User: What surface does this nanobody cover on its target, UPF0235 protein CMI31_05670 from an Opitutae bacterium?

Target sequence: MKTAFMVKVSAGASRNETKGWIGKSLKARIKAPPEKGKGNKELRRFLAKTLGIATSQVTIVSGETSRDKRVSVEGMQSAETYRKLGKKSAGRE

Starting nanobody: QVQLVESGGGLVQAGGSLRLSCAASGFTFRLYDMAWYRQAPGKEREWVAAIIGRTGIARYADSVKGRFTISRDNAKNTVYLQMNSLKPEDTAVYYCNVDNKESDDDEDDYWGQGTQVTVSA

The two are predicted to dock like this:
């Protein structure tokens, strides 16, 4: 199972954290340097840790030098991936 | 110095089995997640399976799930890939991988030299 989603990254943070979802985009703060391309490995490690999977399962598919990155997660069901990343189901309320 | 050495590849008929090994040295093996990738001629390298160091939880690509089993032996510093019900589409060079936690660059990950798996129809 592959699950792809957008992540809006803020580099240079004091710690790694998710800041919730805006539509289909996950907001994330990453403690890597703000230079383009420098936070990609840290983002992959952070998302992998949050999901309880290996870093190898998390790929930056596009936007490697952009704040807006497309990320793919492989080897985990989409519903579980979104649940662990704190995405609310539409119409659940 | 980190070293990863794959072995166990070979020629096998479709439906057959092979067990790949990756002997690791130069790091504290039990603390690291290990992965297998594969690359067929003219194709991009693809992720196959991973095993979490601290928990032993295994994950698989959909194309191999139910046929391949990744495992590790921390006493031998070795990760394995048991490949059953092999198909010609599994033909590739198989690589062992570990994340270089001392680098923020994906290009600095550690890779083995690879072992060839060829599955005949």
């Amino acid at each position: 199972m592959k699950t792809a989603f957008m992540v809006k990254v803020s580099a240079g943070a004091s710690r790694n954290e998710t800041k919730g979802w805006i539509g289909k985009s996950l907001k994330a703060r990453i403690k890597a340097p703000p230079e383009k391309g420098k936070g990609n490995k840290e983002l992959r490690r952070f998302l992998a840790k949050t999901l309880g999977i290996a870093t190898s399962q998390v790929t930056i598919v596009s936007g490697e030098t952009s704040r807006d990155k497309r990320v793919s997660v492989e080897g985990m069901q989409s519903a579980e991936t979104y649940r662990k990343l704190g995405k609310k189901s539409a119409g659940r309320e | 110095q980190v070293q990863l050495v794959e072995s166990g590849g070979g020629l096998v008929q479709a439906g057959g089995s092979l067990r790949l090994s990756c002997a690791a040295s130069g790091f504290t093996f039990r603390l690291y997640d290990m992965a297998w990738y594969r690359q067929a001629p003219g194709k991009e390298r693809e992720w196959v399976a991973a095993i979490i160091g601290r928990t032993g939880i295994a994950r698989y690509a959909d194309s191999v799930k139910g046929r391949f089993t990744i495992s590790r032996d921390n006493a031998k510093n070795t990760v394995y890939l048991q490949m059953n019900s092999l198909k010609p589409e599994d033909t590739a060079v198989y690589y062992c991988n570990v994340d270089n936690k001392e680098s923020d660059d994906d290009e600095d990950d550690y890779w083995g030299q690879g072992t060839q798996v060829t599955v005949s129809a």

Reply: Its CDR3 lies along a helix bearing the target's Lys41, Arg44 and Arg45, while CDR1, CDR2 and the framework cover a neighbouring patch from Ile53 to Gln57. Numbering is sequential along each chain, not an antibody scheme. Nothing here has been made or tested; all structures and binding effects are predictions.

User: Each step replaces binder residues in the working design, the best so far. Do aspartate 33 to tyrosine and arginine 59 to proline make a stronger binder?

Reply: No, it is predicted to be far weaker. Asp33 in CDR1 rests on the target's Ala54, and Arg59 in CDR2 on its Gln57. The variant has no reliable placement; tyrosine may crowd the patch, or proline distort the backbone.

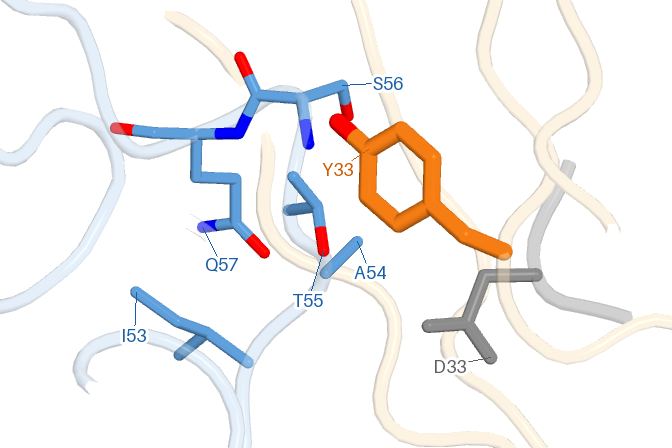
Aspartate 33 to tyrosine, overlaid on the earlier pose near target Ala54, with the old side chain gray, the new orange and target residues blue. In every panel, a dashed line is a polar contact in that particular model; the discussion ignores those that don't recur across predictions.

User: Isoleucine 52 to arginine with aspartate 99 to asparagine: gain, loss or neutral?

Reply: A large predicted loss. Ile52 in CDR2 nestles against target Ile53 and Ala54, while Asp99 in CDR3 forms salt bridges with target Lys41 and Arg45. No convincing complex emerges. Adding charge at a hydrophobic contact and removing it from an ion pair could both hurt.

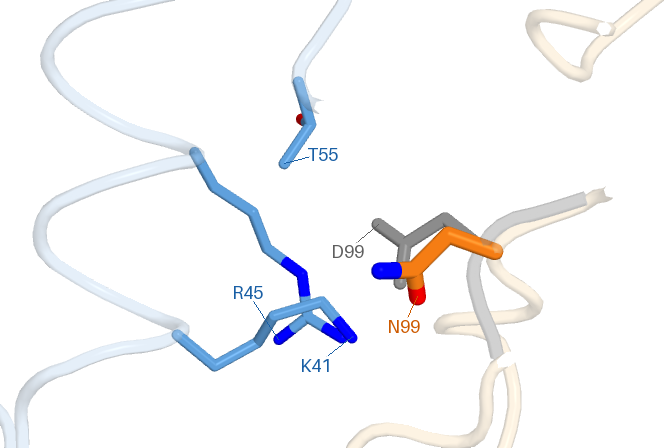
Aspartate 99 to asparagine, overlaid on the earlier pose beside target Lys41 and Arg45.

User: Would aspartate 33 to glutamate and arginine 59 to lysine improve our hit?

Reply: No, the modelled setback is large, and the pose becomes uncertain. Both charges survive, so shape may matter against target Ala54 and Gln57, though the contacts don't explain so steep a drop.

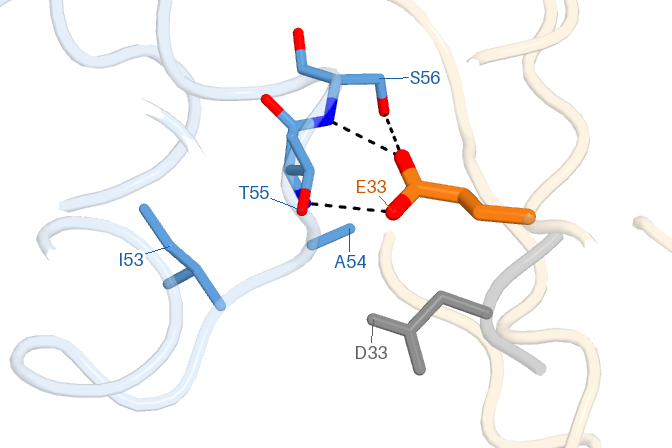
Aspartate 33 to glutamate beside target Ala54 and Thr55.

User: Are aspartate 99 to isoleucine and aspartate 105 to threonine deleterious?

Reply: Yes, severely so in the prediction, which finds no dependable pose. Asp105 in CDR3 only grazes target Lys41, so losing Asp99's salt bridges is the likelier cause: isoleucine offers no charge to pair.

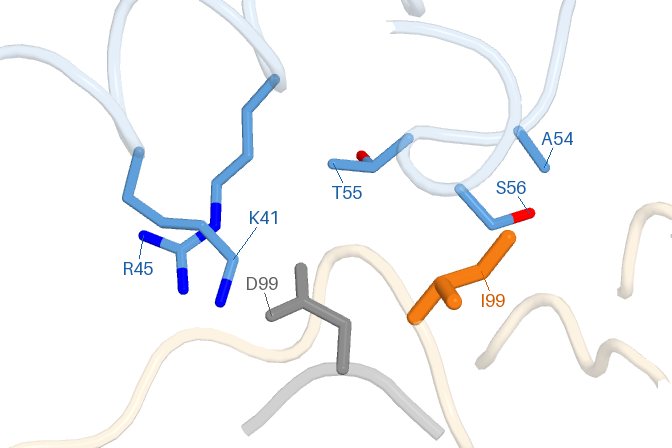
Aspartate 99 to isoleucine, overlaid on the earlier pose near target Lys41 and Arg45.

User: Would arginine 59 to tyrosine and aspartate 104 to glutamate strengthen the grip?

Reply: No, the computed grip is much weaker, with no settled placement. Asp104 in CDR3 pairs with target Arg45 but lies near the like-charged target Glu42. Glutamate keeps that potential conflict, while tyrosine puts a rigid ring where Arg59 meets target Gln57.

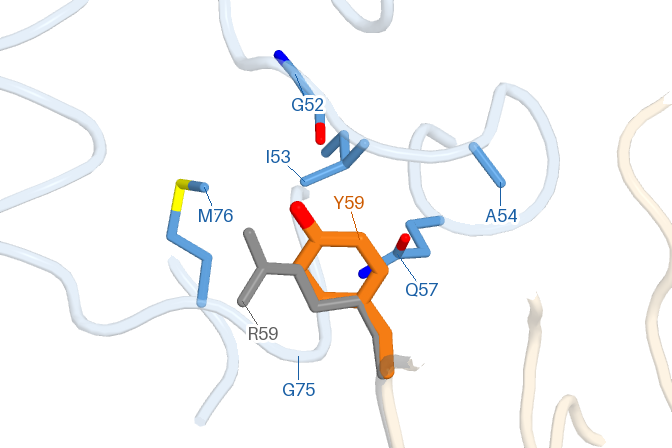
Arginine 59 to tyrosine, overlaid on the earlier pose near target Ile53 and Gln57.

User: Do serine 103 to asparagine and aspartate 104 to asparagine tend to improve or spoil binding?

Reply: They tend to spoil predicted binding. Ser103 makes a backbone hydrogen bond to target Arg45, and Asp104 a salt bridge. The new pose is unclear; a bulkier residue 103 might reshape the loop, and neutral Asn104 cannot keep the ion pair.

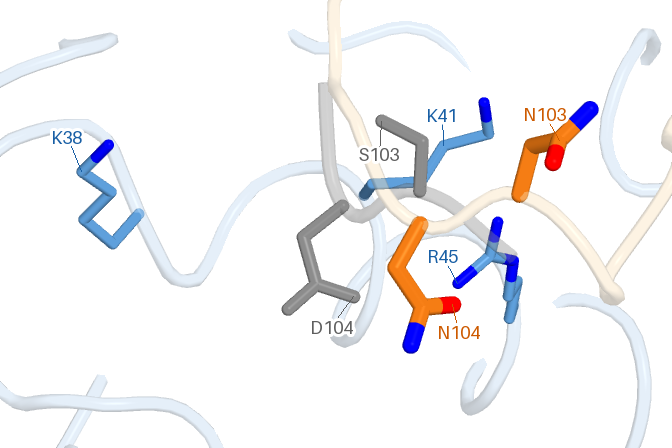
Serine 103 and aspartate 104, each to asparagine, overlaid on the earlier pose near target Lys41 and Arg45.

User: Is the binder stronger with aspartate 33 to proline and isoleucine 52 to valine?

Reply: No, far weaker by prediction, and it cannot be placed reliably. Both original residues touch target Ala54. Proline constrains CDR1 and valine shortens the hydrophobic side chain, so either could loosen that fit.

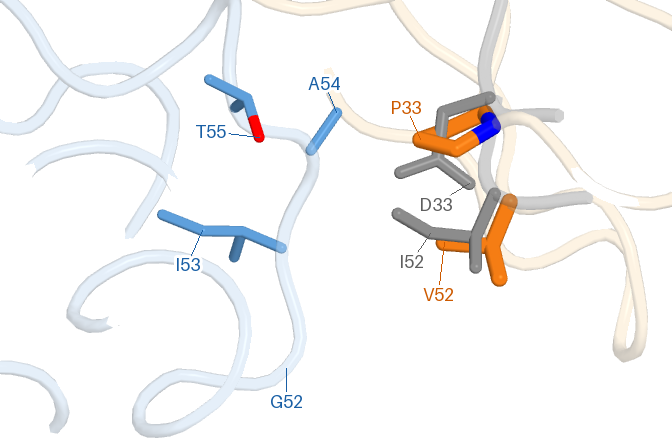
Aspartate 33 to proline and isoleucine 52 to valine, overlaid on the earlier pose near target Ile53 and Ala54.

User: How would you label isoleucine 52 to leucine with aspartate 106 to glutamine?

Reply: A predicted gain, and this becomes the working design. Leu52 keeps the packing against target Ile53 and Ala54. In CDR3, Asp106's salt bridges to target Lys41 and Arg44 give way to Gln106 touching and hydrogen bonding to target Asn40. The binder's Arg59 also nears the like-charged target Lys84. The contacts don't clearly explain the gain, and neither replacement can be credited alone.

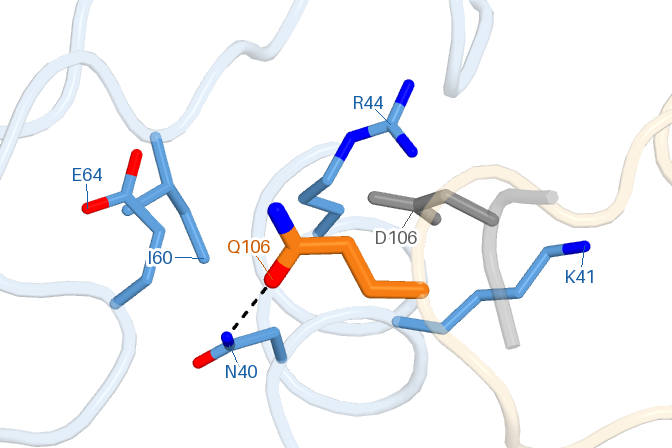
Aspartate 106 to glutamine among target Asn40, Lys41 and Arg44.

User: Would switching to serine 103 to threonine and aspartate 108 to threonine be an improvement?

Reply: No, a predicted setback. Backbone hydrogen bonds from Ser103 to target Arg45 and from Asp108 to target Lys41 both disappear, perhaps because branched threonines shift CDR3. New packing, of binder Arg59 on target Ile53 and binder Lys101 on target Arg45, apparently doesn't compensate.

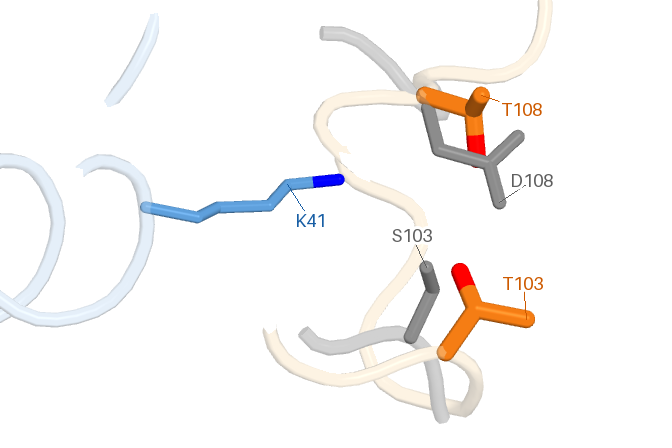
Serine 103 and aspartate 108, each to threonine, with target Lys41.

User: Do leucine 52 to threonine and glutamine 106 to aspartate harm binding?

Reply: Yes, the predicted harm is large, leaving no trustworthy pose. Aspartate replaces the glutamine that bonds to target Asn40, but the starting design accommodates it. Suspicion therefore falls on threonine, small and polar against target Ile53 and Ala54.

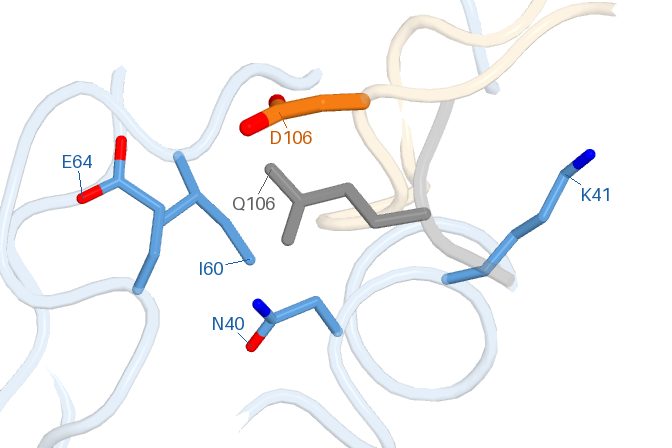
Glutamine 106 to aspartate, overlaid on the earlier pose near target Asn40 and Lys41.

User: Does the grip tighten with leucine 52 to phenylalanine and aspartate 109 to threonine?

Reply: No, the modelled grip weakens greatly and the placement is doubtful. Phenylalanine may be too bulky against target Ile53 and Ala54, and threonine cannot reproduce the salt bridge from Asp109 in CDR3 to target Lys41.

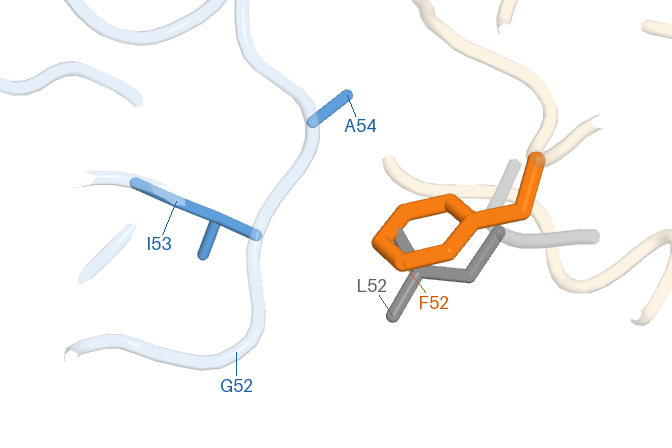
Leucine 52 to phenylalanine beside target Ile53 and Ala54.

User: Do leucine 52 to threonine and lysine 101 to glutamine help or hurt?

Reply: They hurt predicted binding badly, with no credible pose. Lys101 merely brushes target Arg45. With both Thr52 variants faring poorly, lost hydrophobic packing on target Ile53 and Ala54 is the more plausible explanation.

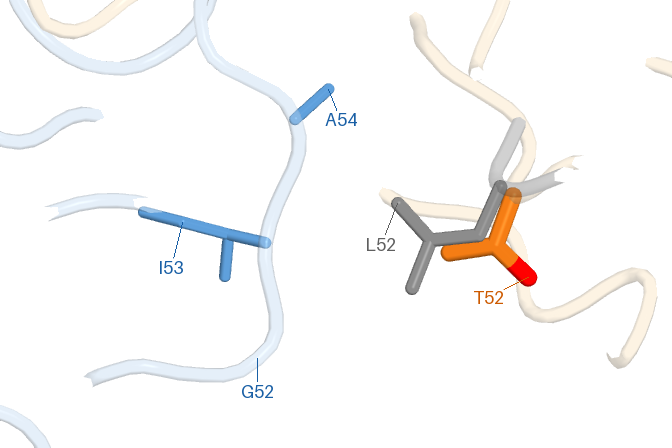
Leucine 52 to threonine, overlaid on the earlier pose beside target Ile53 and Ala54.

User: Do aspartate 99 to glutamine and aspartate 109 to glutamate give stronger binding?

Reply: No, much weaker in the prediction, and the pose is unresolved. Both aspartates pair with target Lys41, and Asp99 also with target Arg45. Removing one charge and extending the other probably disrupts this cluster.

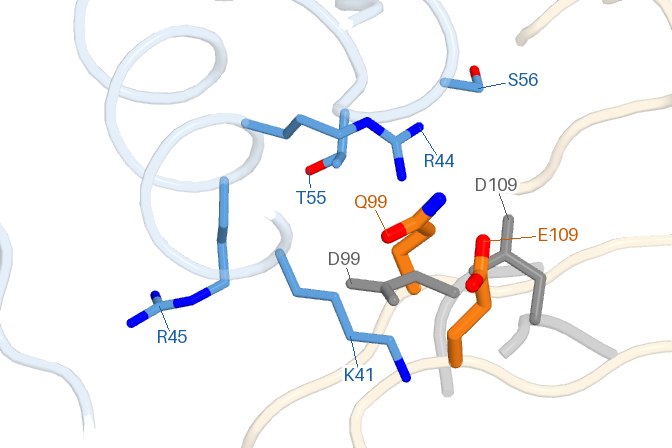
Aspartate 99 to glutamine and aspartate 109 to glutamate near target Lys41, Arg44 and Arg45.

User: Gain, loss or neutral for aspartate 104 to asparagine and glutamine 106 to glutamate?

Reply: A computed gain, and both replacements enter the working design. Asp104, by now only skimming target Lys41, becomes an asparagine that hydrogen bonds to target Arg45. Residue 106 leaves target Asn40 to lie against Lys41 and Arg44, forming a salt bridge with the latter. Either new bond could help. Asn104 fares poorly earlier alongside Asn103, so its context seems to matter.

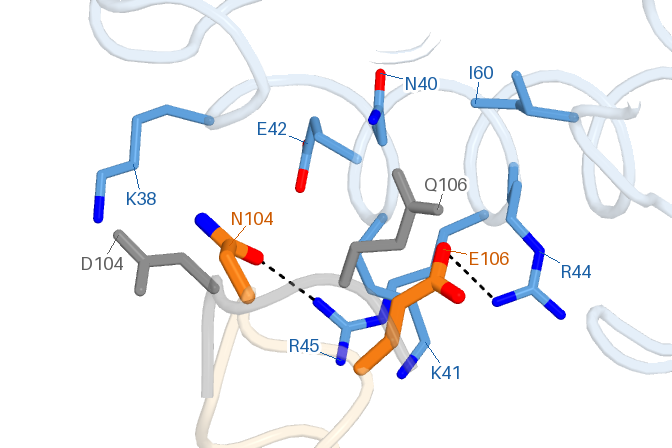
Aspartate 104 to asparagine and glutamine 106 to glutamate near target Lys41, Arg44 and Arg45.

User: Would asparagine 100 to leucine and asparagine 104 to serine advance our hit?

Reply: No, a major predicted setback, without a reliable pose. Both asparagines hydrogen bond to target Arg45, Asn100 through the backbone. Leucine may alter the loop's shape, and serine may be too short to reach.

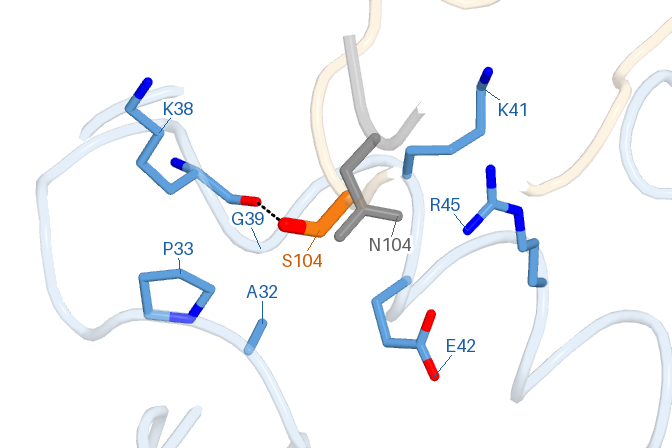
Asparagine 104 to serine near target Lys41, Glu42 and Arg45.

User: Are aspartate 99 to glutamate and aspartate 109 to asparagine detrimental?

Reply: Yes, they lower predicted binding. Glu99 keeps the salt bridge to target Arg45 and gains a hydrogen bond to target Thr55, but only packs against target Lys41. Asn109 offers that lysine a hydrogen bond instead of an ion pair. Binder Asn100's backbone bond moves from Arg45 to Lys41, and binder Ser103 bonds there too. These additions seemingly cannot replace Lys41's lost salt bridges.

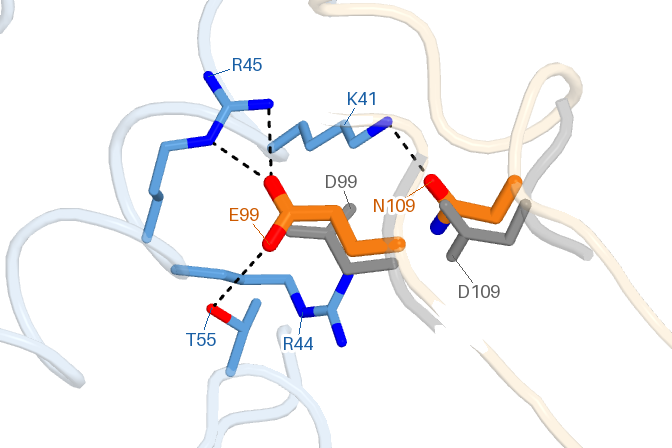
Aspartate 99 to glutamate and aspartate 109 to asparagine near target Lys41, Arg45 and Thr55.

User: Would lysine 101 to glutamine and aspartate 109 to glutamate firm up the hold?

Reply: No, the predicted hold is far weaker. Residue 101 still scarcely meets target Arg45, but Glu109 loses the salt bridge to target Lys41, and binder Glu106 lets go of target Arg44. Binder Asp62 gains packing on target Met1. Length, as well as charge, appears to matter at 109.

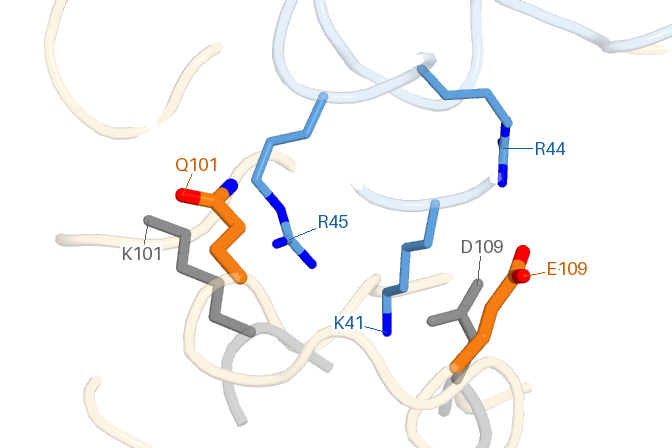
Lysine 101 to glutamine and aspartate 109 to glutamate near target Lys41, Arg44 and Arg45.

User: Do aspartate 99 to lysine and aspartate 105 to glutamate improve or spoil things?

Reply: They spoil computed binding severely, and no clear pose remains. Asp105 is peripheral, grazing target Lys38 and Lys41. Lys99 puts a positive charge where aspartate pairs with target Lys41 and Arg45, so repulsion is likely.

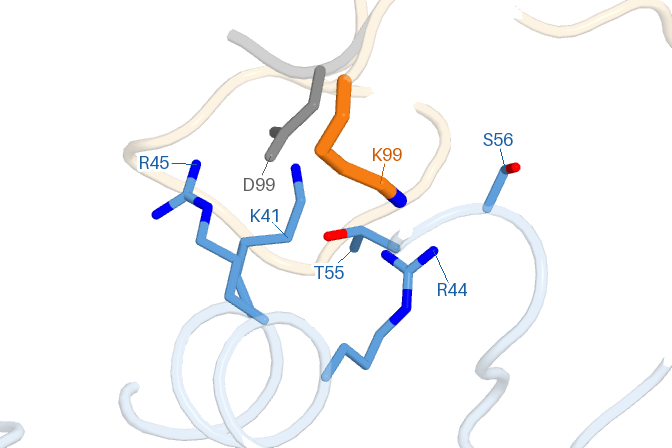
Aspartate 99 to lysine, overlaid on the earlier pose near target Lys41 and Arg45.

User: Is the variant with serine 103 to glycine and glutamate 106 to arginine stronger?

Reply: No, it is predicted to be far weaker, with uncertain placement. Arginine reverses the charge that pairs with target Arg44, and glycine may loosen the backbone that bonds to target Arg45.

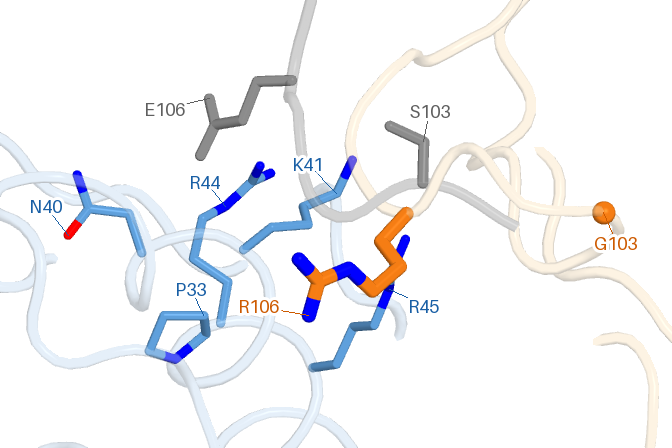
Serine 103 to glycine and glutamate 106 to arginine, overlaid on the earlier pose near target Arg44 and Arg45.

User: Which design is best overall, and what does this target want?

Reply: The best carries isoleucine 52 to leucine, aspartate 104 to asparagine and aspartate 106 to glutamate. Its predicted binding is far better than the starting design's, with moderate confidence in the interface.

Final nanobody: QVQLVESGGGLVQAGGSLRLSCAASGFTFRLYDMAWYRQAPGKEREWVAAILGRTGIARYADSVKGRFTISRDNAKNTVYLQMNSLKPEDTAVYYCNVDNKESNDEEDDYWGQGTQVTVSA

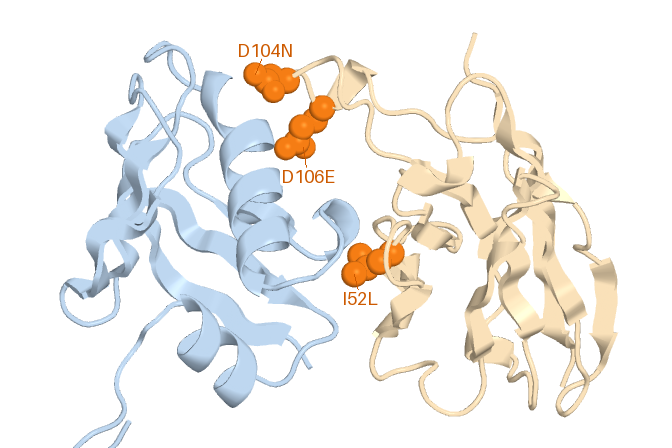
The whole final complex, target pale blue and binder pale orange, with side chains that differ from the start as orange spheres.

The predictions favor an acidic CDR3 against the target's basic helix: Asp99 for Lys41 and Arg45, Asp109 for Lys41, and Glu106 for Arg44. The binder's Asn100, Ser103 and Asn104 add hydrogen bonds to target Arg45.

On the neighbouring patch, they favor a medium aliphatic side chain such as leucine at 52 against target Ile53 and Ala54, and keeping binder Asp33 and Arg59. Framework Tyr37 and Trp47, never varied, cover target Ser56.

They disfavor positive charge at 99 or 106, lengthening or neutralizing Asp99 or Asp109, replacing Ser103, and small, polar or bulky residues at 52. Because replacements come in pairs, each single-position preference remains an inference.